# A minibinder against a phage helix-turn-helix protein

The binder covers a helical surface of an HTH DNA binding domain protein from an unclassified Caudoviricetes phage. Aromatic side chains occupy the middle of this surface, with charged and polar ones on either side. All structures and binding effects described here are computed, and none has been measured.

Target (possibly one domain of the full protein): MSKQTEIDKLKRRIETLVYENKFLKRENDRLVKKNERMRKKEEQRMKKAEEEEKKELAYFIKQQRTSLDLTRAELARSIGVSSSRLLNYEKGEGRLEGMKEVSEKINDFRKGKNKR

Starting binder, 77 residues: MTEEERRRLIEELVRNAPAVLEVFREDGDEEGARFLERRLRRAKSLEELVEFFLRLFVGNDDALRRLVRRVRERAAA

Folding the sequences together gives this model.
Amino acid sequence: MSKQTEIDKLKRRIETLVYENKFLKRENDRLVKKNERMRKKEEQRMKKAEEEEKKELAYFIKQQRTSLDLTRAELARSIGVSSSRLLNYEKGEGRLEGMKEVSEKINDFRKGKNKR
Amino acid sequence: MTEEERRRLIEELVRNAPAVLEVFREDGDEEGARFLERRLRRAKSLEELVEFFLRLFVGNDDALRRLVRRVRERAAA
Repeated sequence: MSKQTEIDKLKRRIETLVYENKFLKRENDRLVKKNERMRKKEEQRMKKAEEEEKKELAYFIKQQRTSLDLTRAELARSIGVSSSRLLNYEKGEGRLEGMKEVSEKINDFRKGKNKR
Repeated sequence: MTEEERRRLIEELVRNAPAVLEVFREDGDEEGARFLERRLRRAKSLEELVEFFLRLFVGNDDALRRLVRRVRERAAA
């Protein structure tokens, strides 16, 4: 078997690898685009869920204050937050972590009032 | 009211959620009705529904009793 036959085998191998490389590059590009689309959908899903959680917290904060028959100023003073911060939270405007913190302080205040 | 008694009343509200929604809407509490409806559709456990009412009525057993009374009247009609 000649050196020319060995060269021919190598040429066919190179052609196959070039074709496979092109295919893998196209597949990689497709998968990258798919992953980016999936990532954006998940980000939107999480954002929407967070906004719904903030709306529900705002509702509870407002209902809890109203049931205590307190003004925003009175409740804010009792739980140690600013009146403007409490107003924003009742509108659903604020950081979720801060709204959760205030909601817990109101819960604790209500429970302490009932234990008397 | 004991925690056990409060839990029983809240479970009654959960069992009668349609009547609770009617009361919320009569009171003009459309947000409350929307949030309860969302939990009814999405809850995987009774506890998620109970939590809604526990939070709503923390420190206000009188309001809980009043709501239960109104729900019972509708269920009897």

Initially, the target's Tyr59 meets binder Asp29, Glu31, Phe35 and Leu56, while its Phe60 meets binder Phe52, Arg55 and Leu56. The binder's second helix forms salt bridges to target Glu52 and Glu56, and the loop after its third helix reaches target Asn107 through Asn114. Each mutant is made from, and compared with, the best design so far, which I call the working design.

Mutant 1. Predicted binding after G32V and V58L deteriorates sharply. Binder Gly32 grazes target Tyr59, and Val58 nestles against target Asn107, Arg110 and Lys111. Both mutations add bulk where space may be limited, but the mutant cannot be placed reliably on the target, so crowding is only an inference.

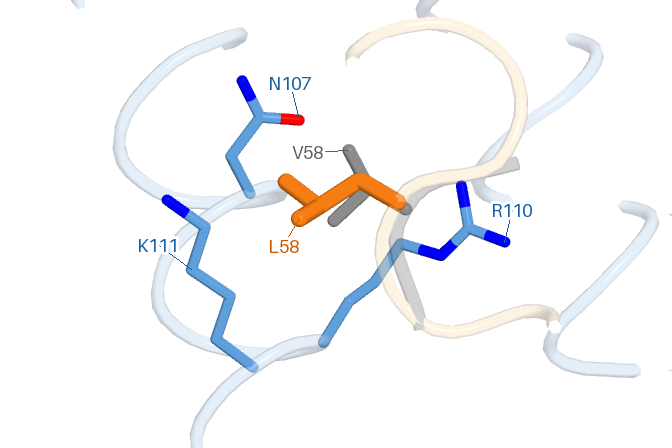
V58L overlaid on the earlier pose near target Asn107, Arg110 and Lys111, with the old side chain gray, the new one orange and target residues blue. In every panel, a dashed line is a polar contact in that particular model; the description keeps to bonds found in a majority of the models.

Mutant 2. With R38A and N60W, the predicted affinity rises. Binder Arg38 only brushed target Glu52, and alanine makes no lasting contact. In the loop, Asn60 skimmed target Ser67 and Arg110, whereas tryptophan lays its broad ring against Ser67. That added surface may help, although the mutations are not tested separately. This becomes the working design.

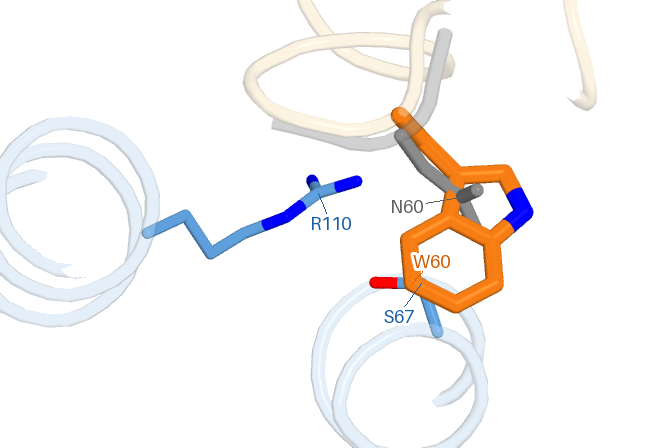
N60W beside target Ser67 and Arg110.

Mutant 3. The combination E31Q, F35Q and R55M hurts computed binding badly, leaving no convincing complex. Binder Glu31 lies against target Tyr59 and pairs with Lys62, Phe35 covers target Lys55, Glu56 and Tyr59, and Arg55 rests on target Phe60 while hydrogen bonding to Ser103. A charge pair, an aromatic ring and a hydrogen bond are removed together, so no single culprit emerges.

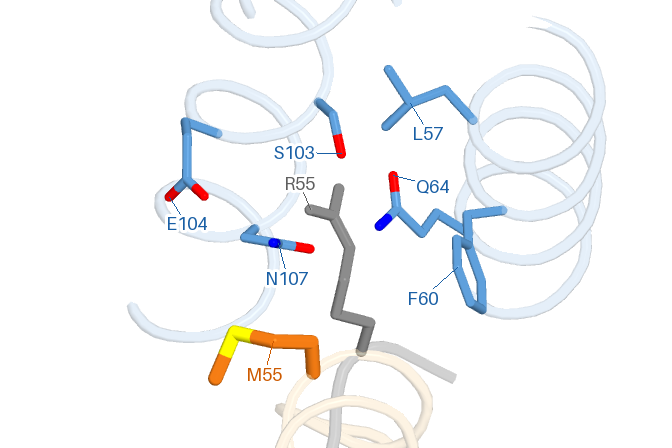
R55M overlaid on the earlier pose near target Phe60, Ser103 and Asn107.

Mutant 4. Modelled binding after R39Q and F57I is far poorer, and the binder's placement becomes uncertain. Binder Arg39 forms a salt bridge with target Glu56 that neutral glutamine cannot reproduce. Phe57 scarcely reaches target Arg110, so any cost there might lie in the binder's own packing.

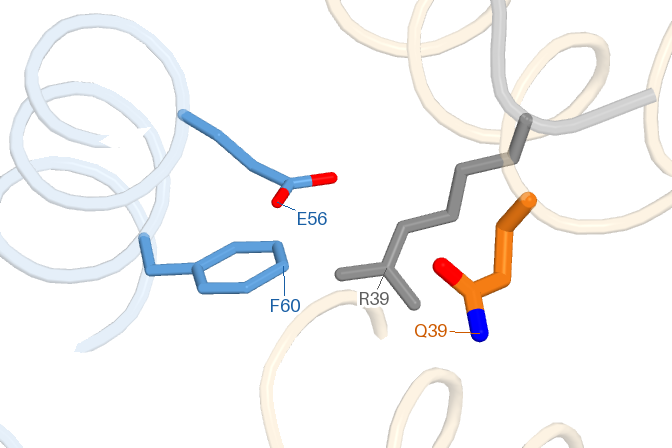
R39Q with target Glu56 and Phe60.

Mutant 5. With E31Y, F35V and W60R, the expected affinity goes up. Binder Tyr31 gives up the salt bridge to target Lys62, but lies against Lys55 and Tyr59 and hydrogen bonds to the Lys55 backbone. Val35 covers the same target residues as phenylalanine did, and Arg60 retains the contact with target Ser67.

Elsewhere, binder Arg42 settles against target Glu52, Phe52 reaches target Glu56, and the Val58 backbone hydrogen bonds to target Gln64. Perhaps the smaller valine lets the helices seat more closely, though the credit belongs to the set. All three mutations enter the working design.

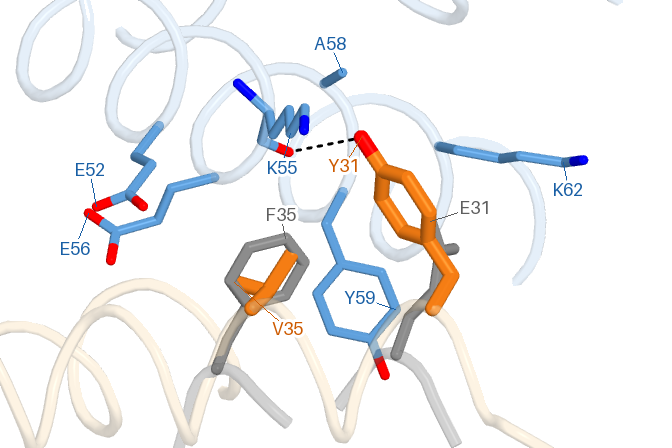
F35V and E31Y among target Lys55, Glu56, Tyr59 and Lys62.

Mutant 6. Introducing A38R and R55Q does considerable harm to predicted binding, and no dependable pose remains. Binder Ala38 by now sits against target Glu52, where the original arginine may no longer fit. Glutamine at binder position 55 is shorter than arginine and may cover target Phe60 less well.

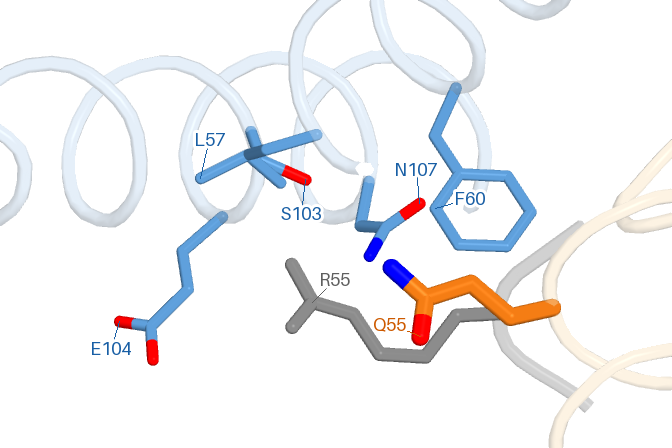
R55Q near target Phe60, Ser103 and Asn107.

Mutant 7. Computed binding after R42F and L56R deteriorates greatly, with no clear docking arrangement. Binder Arg42 contacts target Ala49 and forms a salt bridge with Glu52, which phenylalanine cannot do. Leu56 sits against target Tyr59, Phe60 and Gln63, so arginine would bring a charge into the greasiest part of the site.

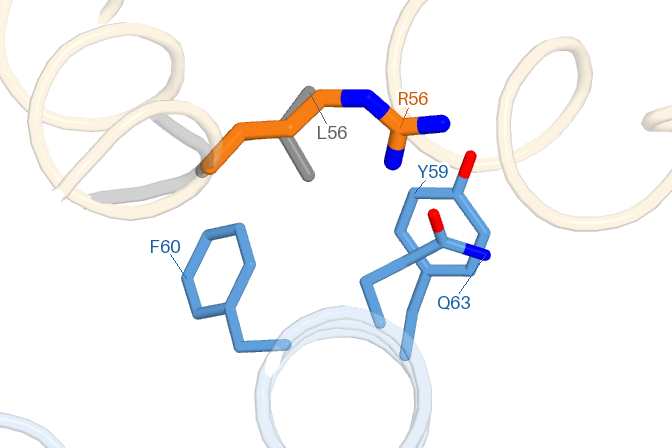
L56R overlaid on the earlier pose against target Tyr59, Phe60 and Gln63.

Mutant 8. With R55N and L56V, the predicted affinity falls steeply and the complex is poorly defined. Both binder residues lean on target Phe60, and both replacements are shorter. Valine is still hydrophobic, but it has less reach than leucine and suits a helix less well, so the pair may leave the target's rings uncovered.

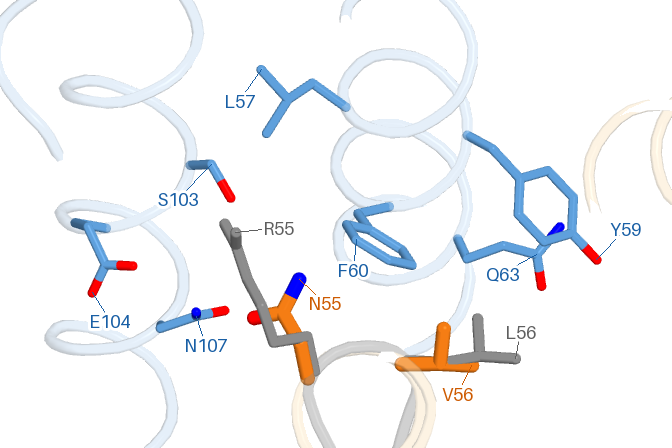
L56V and R55N overlaid on the earlier pose near target Tyr59, Phe60 and Ser103.

Mutant 9. Together, R39I, L56R and F57S hurt modelled binding severely, and no trustworthy pose is found. The binder forfeits its salt bridge to target Glu56 and again presents a charge to the aromatic patch. Its Phe57, which just grazes target Gln64, also loses its ring. Any of these could contribute.

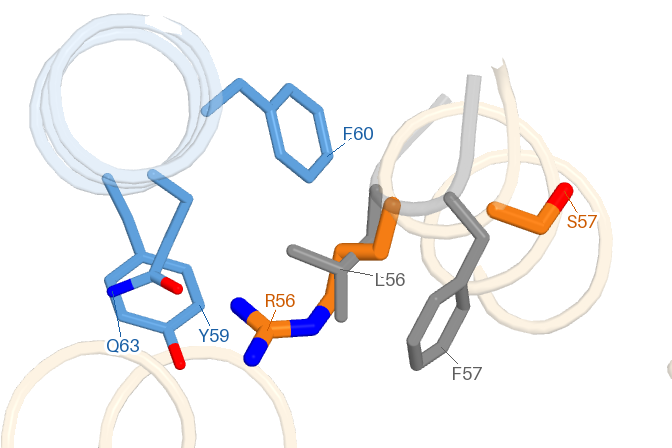
L56R and F57S overlaid on the earlier pose near target Tyr59, Phe60 and Gln63.

Mutant 10. Predicted binding after L54R and R55M improves. Binder position 54 makes no persistent target contact as either residue. Met55 loses arginine's hydrogen bond to target Ser103 but stays on Phe60, and a flexible, uncharged chain is a reasonable partner for that ring. Binder Arg39 now lies along target Glu56, while Val35 slips off target Tyr59.

R55M also appeared in mutant 3, which shows how little a combined result says about one mutation. Both changes join the working design.

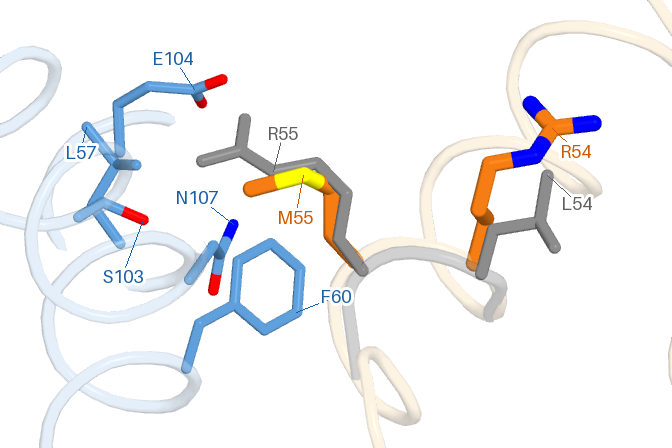
R55M and L54R near target Phe60, Ser103 and Asn107.

Mutant 11. With L56N, G59E and R60E, the computed affinity drops a long way, and the binder finds no definite position. Asparagine puts a polar amide where binder Leu56 meets the target's rings. Binder Gly59 hydrogen bonds through its backbone to target Asn114, and a side chain could disturb that geometry. Glu60 would remove the like-charge pairing of binder Arg60 with target Arg110, but any benefit is hidden.

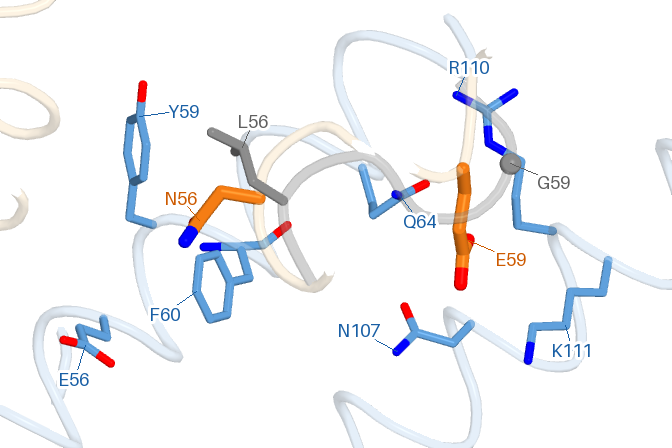
L56N and G59E overlaid on the earlier pose near target Tyr59, Phe60, Arg110 and Lys111.

Mutant 12. The pair D29L and V58Q is predicted to hurt binding heavily, leaving the pose unresolved. Leucine cannot make the side-chain hydrogen bond that binder Asp29 can offer target Tyr59. Glutamine replaces compact Val58, which tucks against target Asn107 and Lys111, with a longer polar chain that may fit poorly.

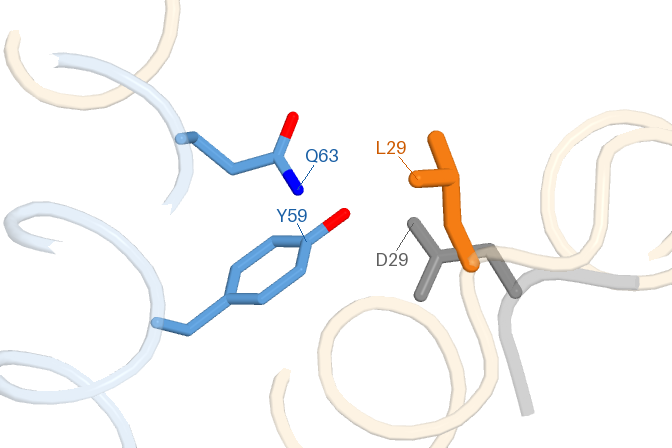
D29L overlaid on the earlier pose beside target Tyr59 and Gln63.

Mutant 13. Expected binding after D29W, R39N and G59Q is much weaker, with no credible complex. Each mutation alters a binder residue that makes a polar link: Asp29 to target Tyr59, Arg39 to target Glu56, and Gly59 to target Asn114. Their costs cannot be separated.

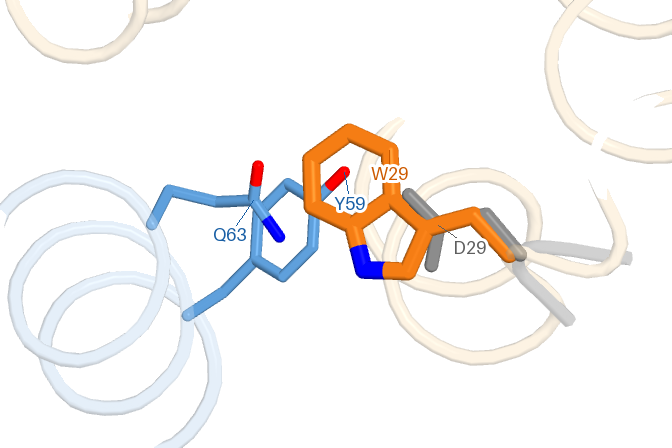
D29W overlaid on the earlier pose beside target Tyr59 and Gln63.

Mutant 14. With V35Y and R42Y, the modelled affinity falls markedly and the docking becomes unreliable. Binder Val35 fits against target Lys55 and Glu56, and Arg42 against target Glu52. Phenylalanine was accommodated at position 35 earlier, so ring size alone is an incomplete explanation. The added hydroxyl, crowding with binder Tyr31, or the lost positive charge could matter.

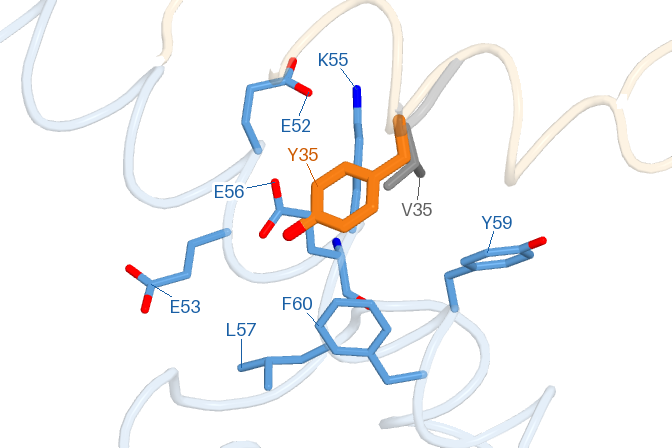
V35Y overlaid on the earlier pose among target Glu52, Lys55, Glu56 and Tyr59.

Mutant 15. Combining M55L with R60E hurts predicted binding greatly, and no stable placement emerges. On paper both look harmless, since leucine keeps a hydrophobic partner for target Phe60 and glutamate complements target Arg110. Branched leucine may lack methionine's reach, or glutamate may sit poorly on target Ser67, but the contacts do not settle it.

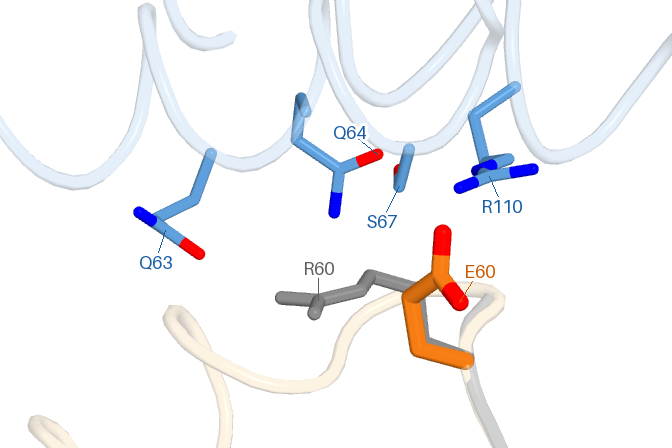
R60E overlaid on the earlier pose near target Gln64, Ser67 and Arg110.

Mutant 16. Computed binding after F24W, Y31R and F57Q deteriorates substantially. Binder Arg31 still touches target Tyr59, but trades the hydrogen bond to the Lys55 backbone for one to the Glu90 backbone and brings its charge near Lys62. Binder positions 24 and 57 lose their faint contacts.

Binder Val35 also shifts from target Lys55 to Tyr59, Arg39 lies less closely on target Glu56, and Val58 loses its hydrogen bond to target Gln64. Charge repulsion and a loosened interface are plausible causes.

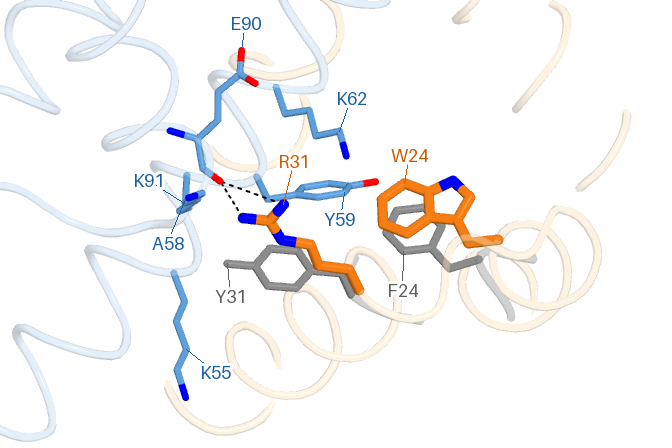
Y31R and F24W near target Lys55, Tyr59, Lys62 and Glu90.

Mutant 17. With F52I, M55Q and R60L, the predicted affinity is far lower and the pose is in doubt. Binder Phe52 and Met55 both cover target Phe60, which would now face a smaller side chain and a polar one. Leucine also replaces binder Arg60 at target Ser67, with an effect I cannot isolate.

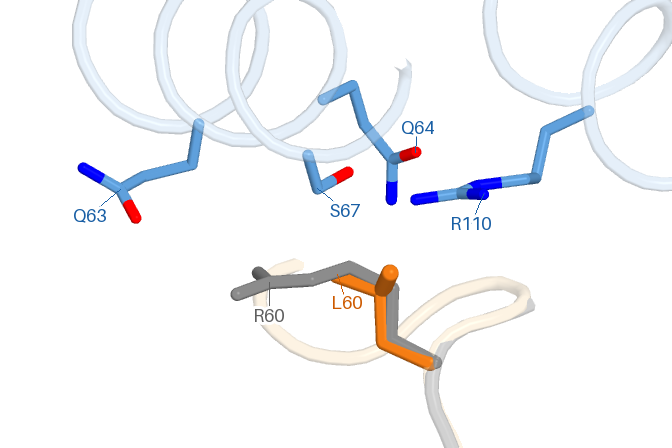
R60L overlaid on the earlier pose near target Gln64, Ser67 and Arg110.

Mutant 18. A38Q with F57Y harms modelled binding considerably. Binder Ala38 and Phe57 only skim target Glu52 and Gln64, whereas their replacements graze Glu20 and Arg12, far away along the target chain. This suggests a different pose, although such faint contacts do not explain why it would change.

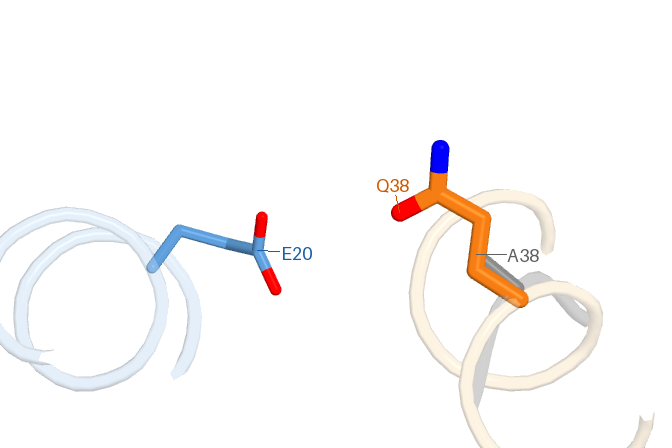
A38Q near target Glu20, with the old binder overlaid on the new pose.

Mutant 19. Predicted binding after F24W and F52N deteriorates strongly, with no well-defined complex. Binder Phe24 is marginal to target Tyr59, so its enlargement may chiefly affect the binder's fold. Phe52 lies against target Glu56 and Phe60, and small, polar asparagine would remove much of that surface.

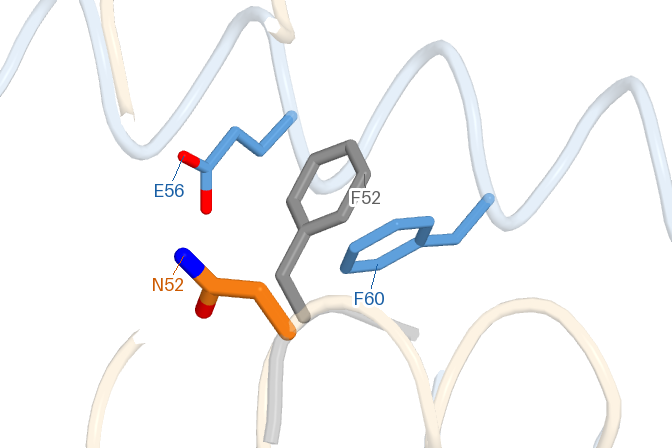
F52N overlaid on the earlier pose beside target Glu56 and Phe60.

The best design overall is mutant 10, which differs from the start by E31Y, F35V, R38A, L54R, R55M and N60R. Its predicted binding is far better than the starting binder's, and its interface is modelled with confidence.

Final binder: MTEEERRRLIEELVRNAPAVLEVFREDGDEYGARVLEARLRRAKSLEELVEFFRMLFVGRDDALRRLVRRVRERAAA

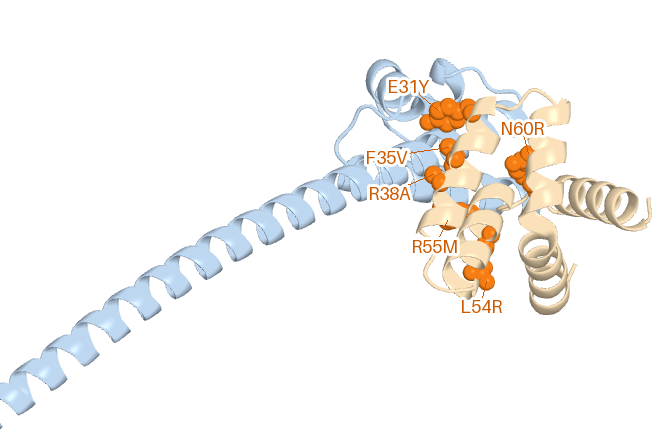
The final complex, with the target pale blue, the binder pale orange and side chains that differ from the start as orange spheres.

The predictions favor a hydrophobic center over the target's Tyr59 and Phe60, supplied by binder Phe52, Met55 and Leu56. Binder Asp29 hydrogen bonds to the Tyr59 side chain, and Tyr31 adds a ring contact and a hydrogen bond to the target's Lys55 backbone. Along the second helix, they favor compact residues at binder positions 35 and 38, with Arg39 and Arg42 facing target Glu56 and Glu52. In the loop, Val58 and Gly59 provide backbone hydrogen bonds to target Gln64 and Asn114, while a large side chain at position 60 covers target Ser67.

They disfavor shortening Leu56 or making it polar, losing the ring at binder position 52 or the charge at 39, and enlarging residues 58 and 59. Binder Phe24 and Phe57 also seem best left alone, despite their slight contacts. Every mutant carried several mutations, so these preferences are inferred from combinations.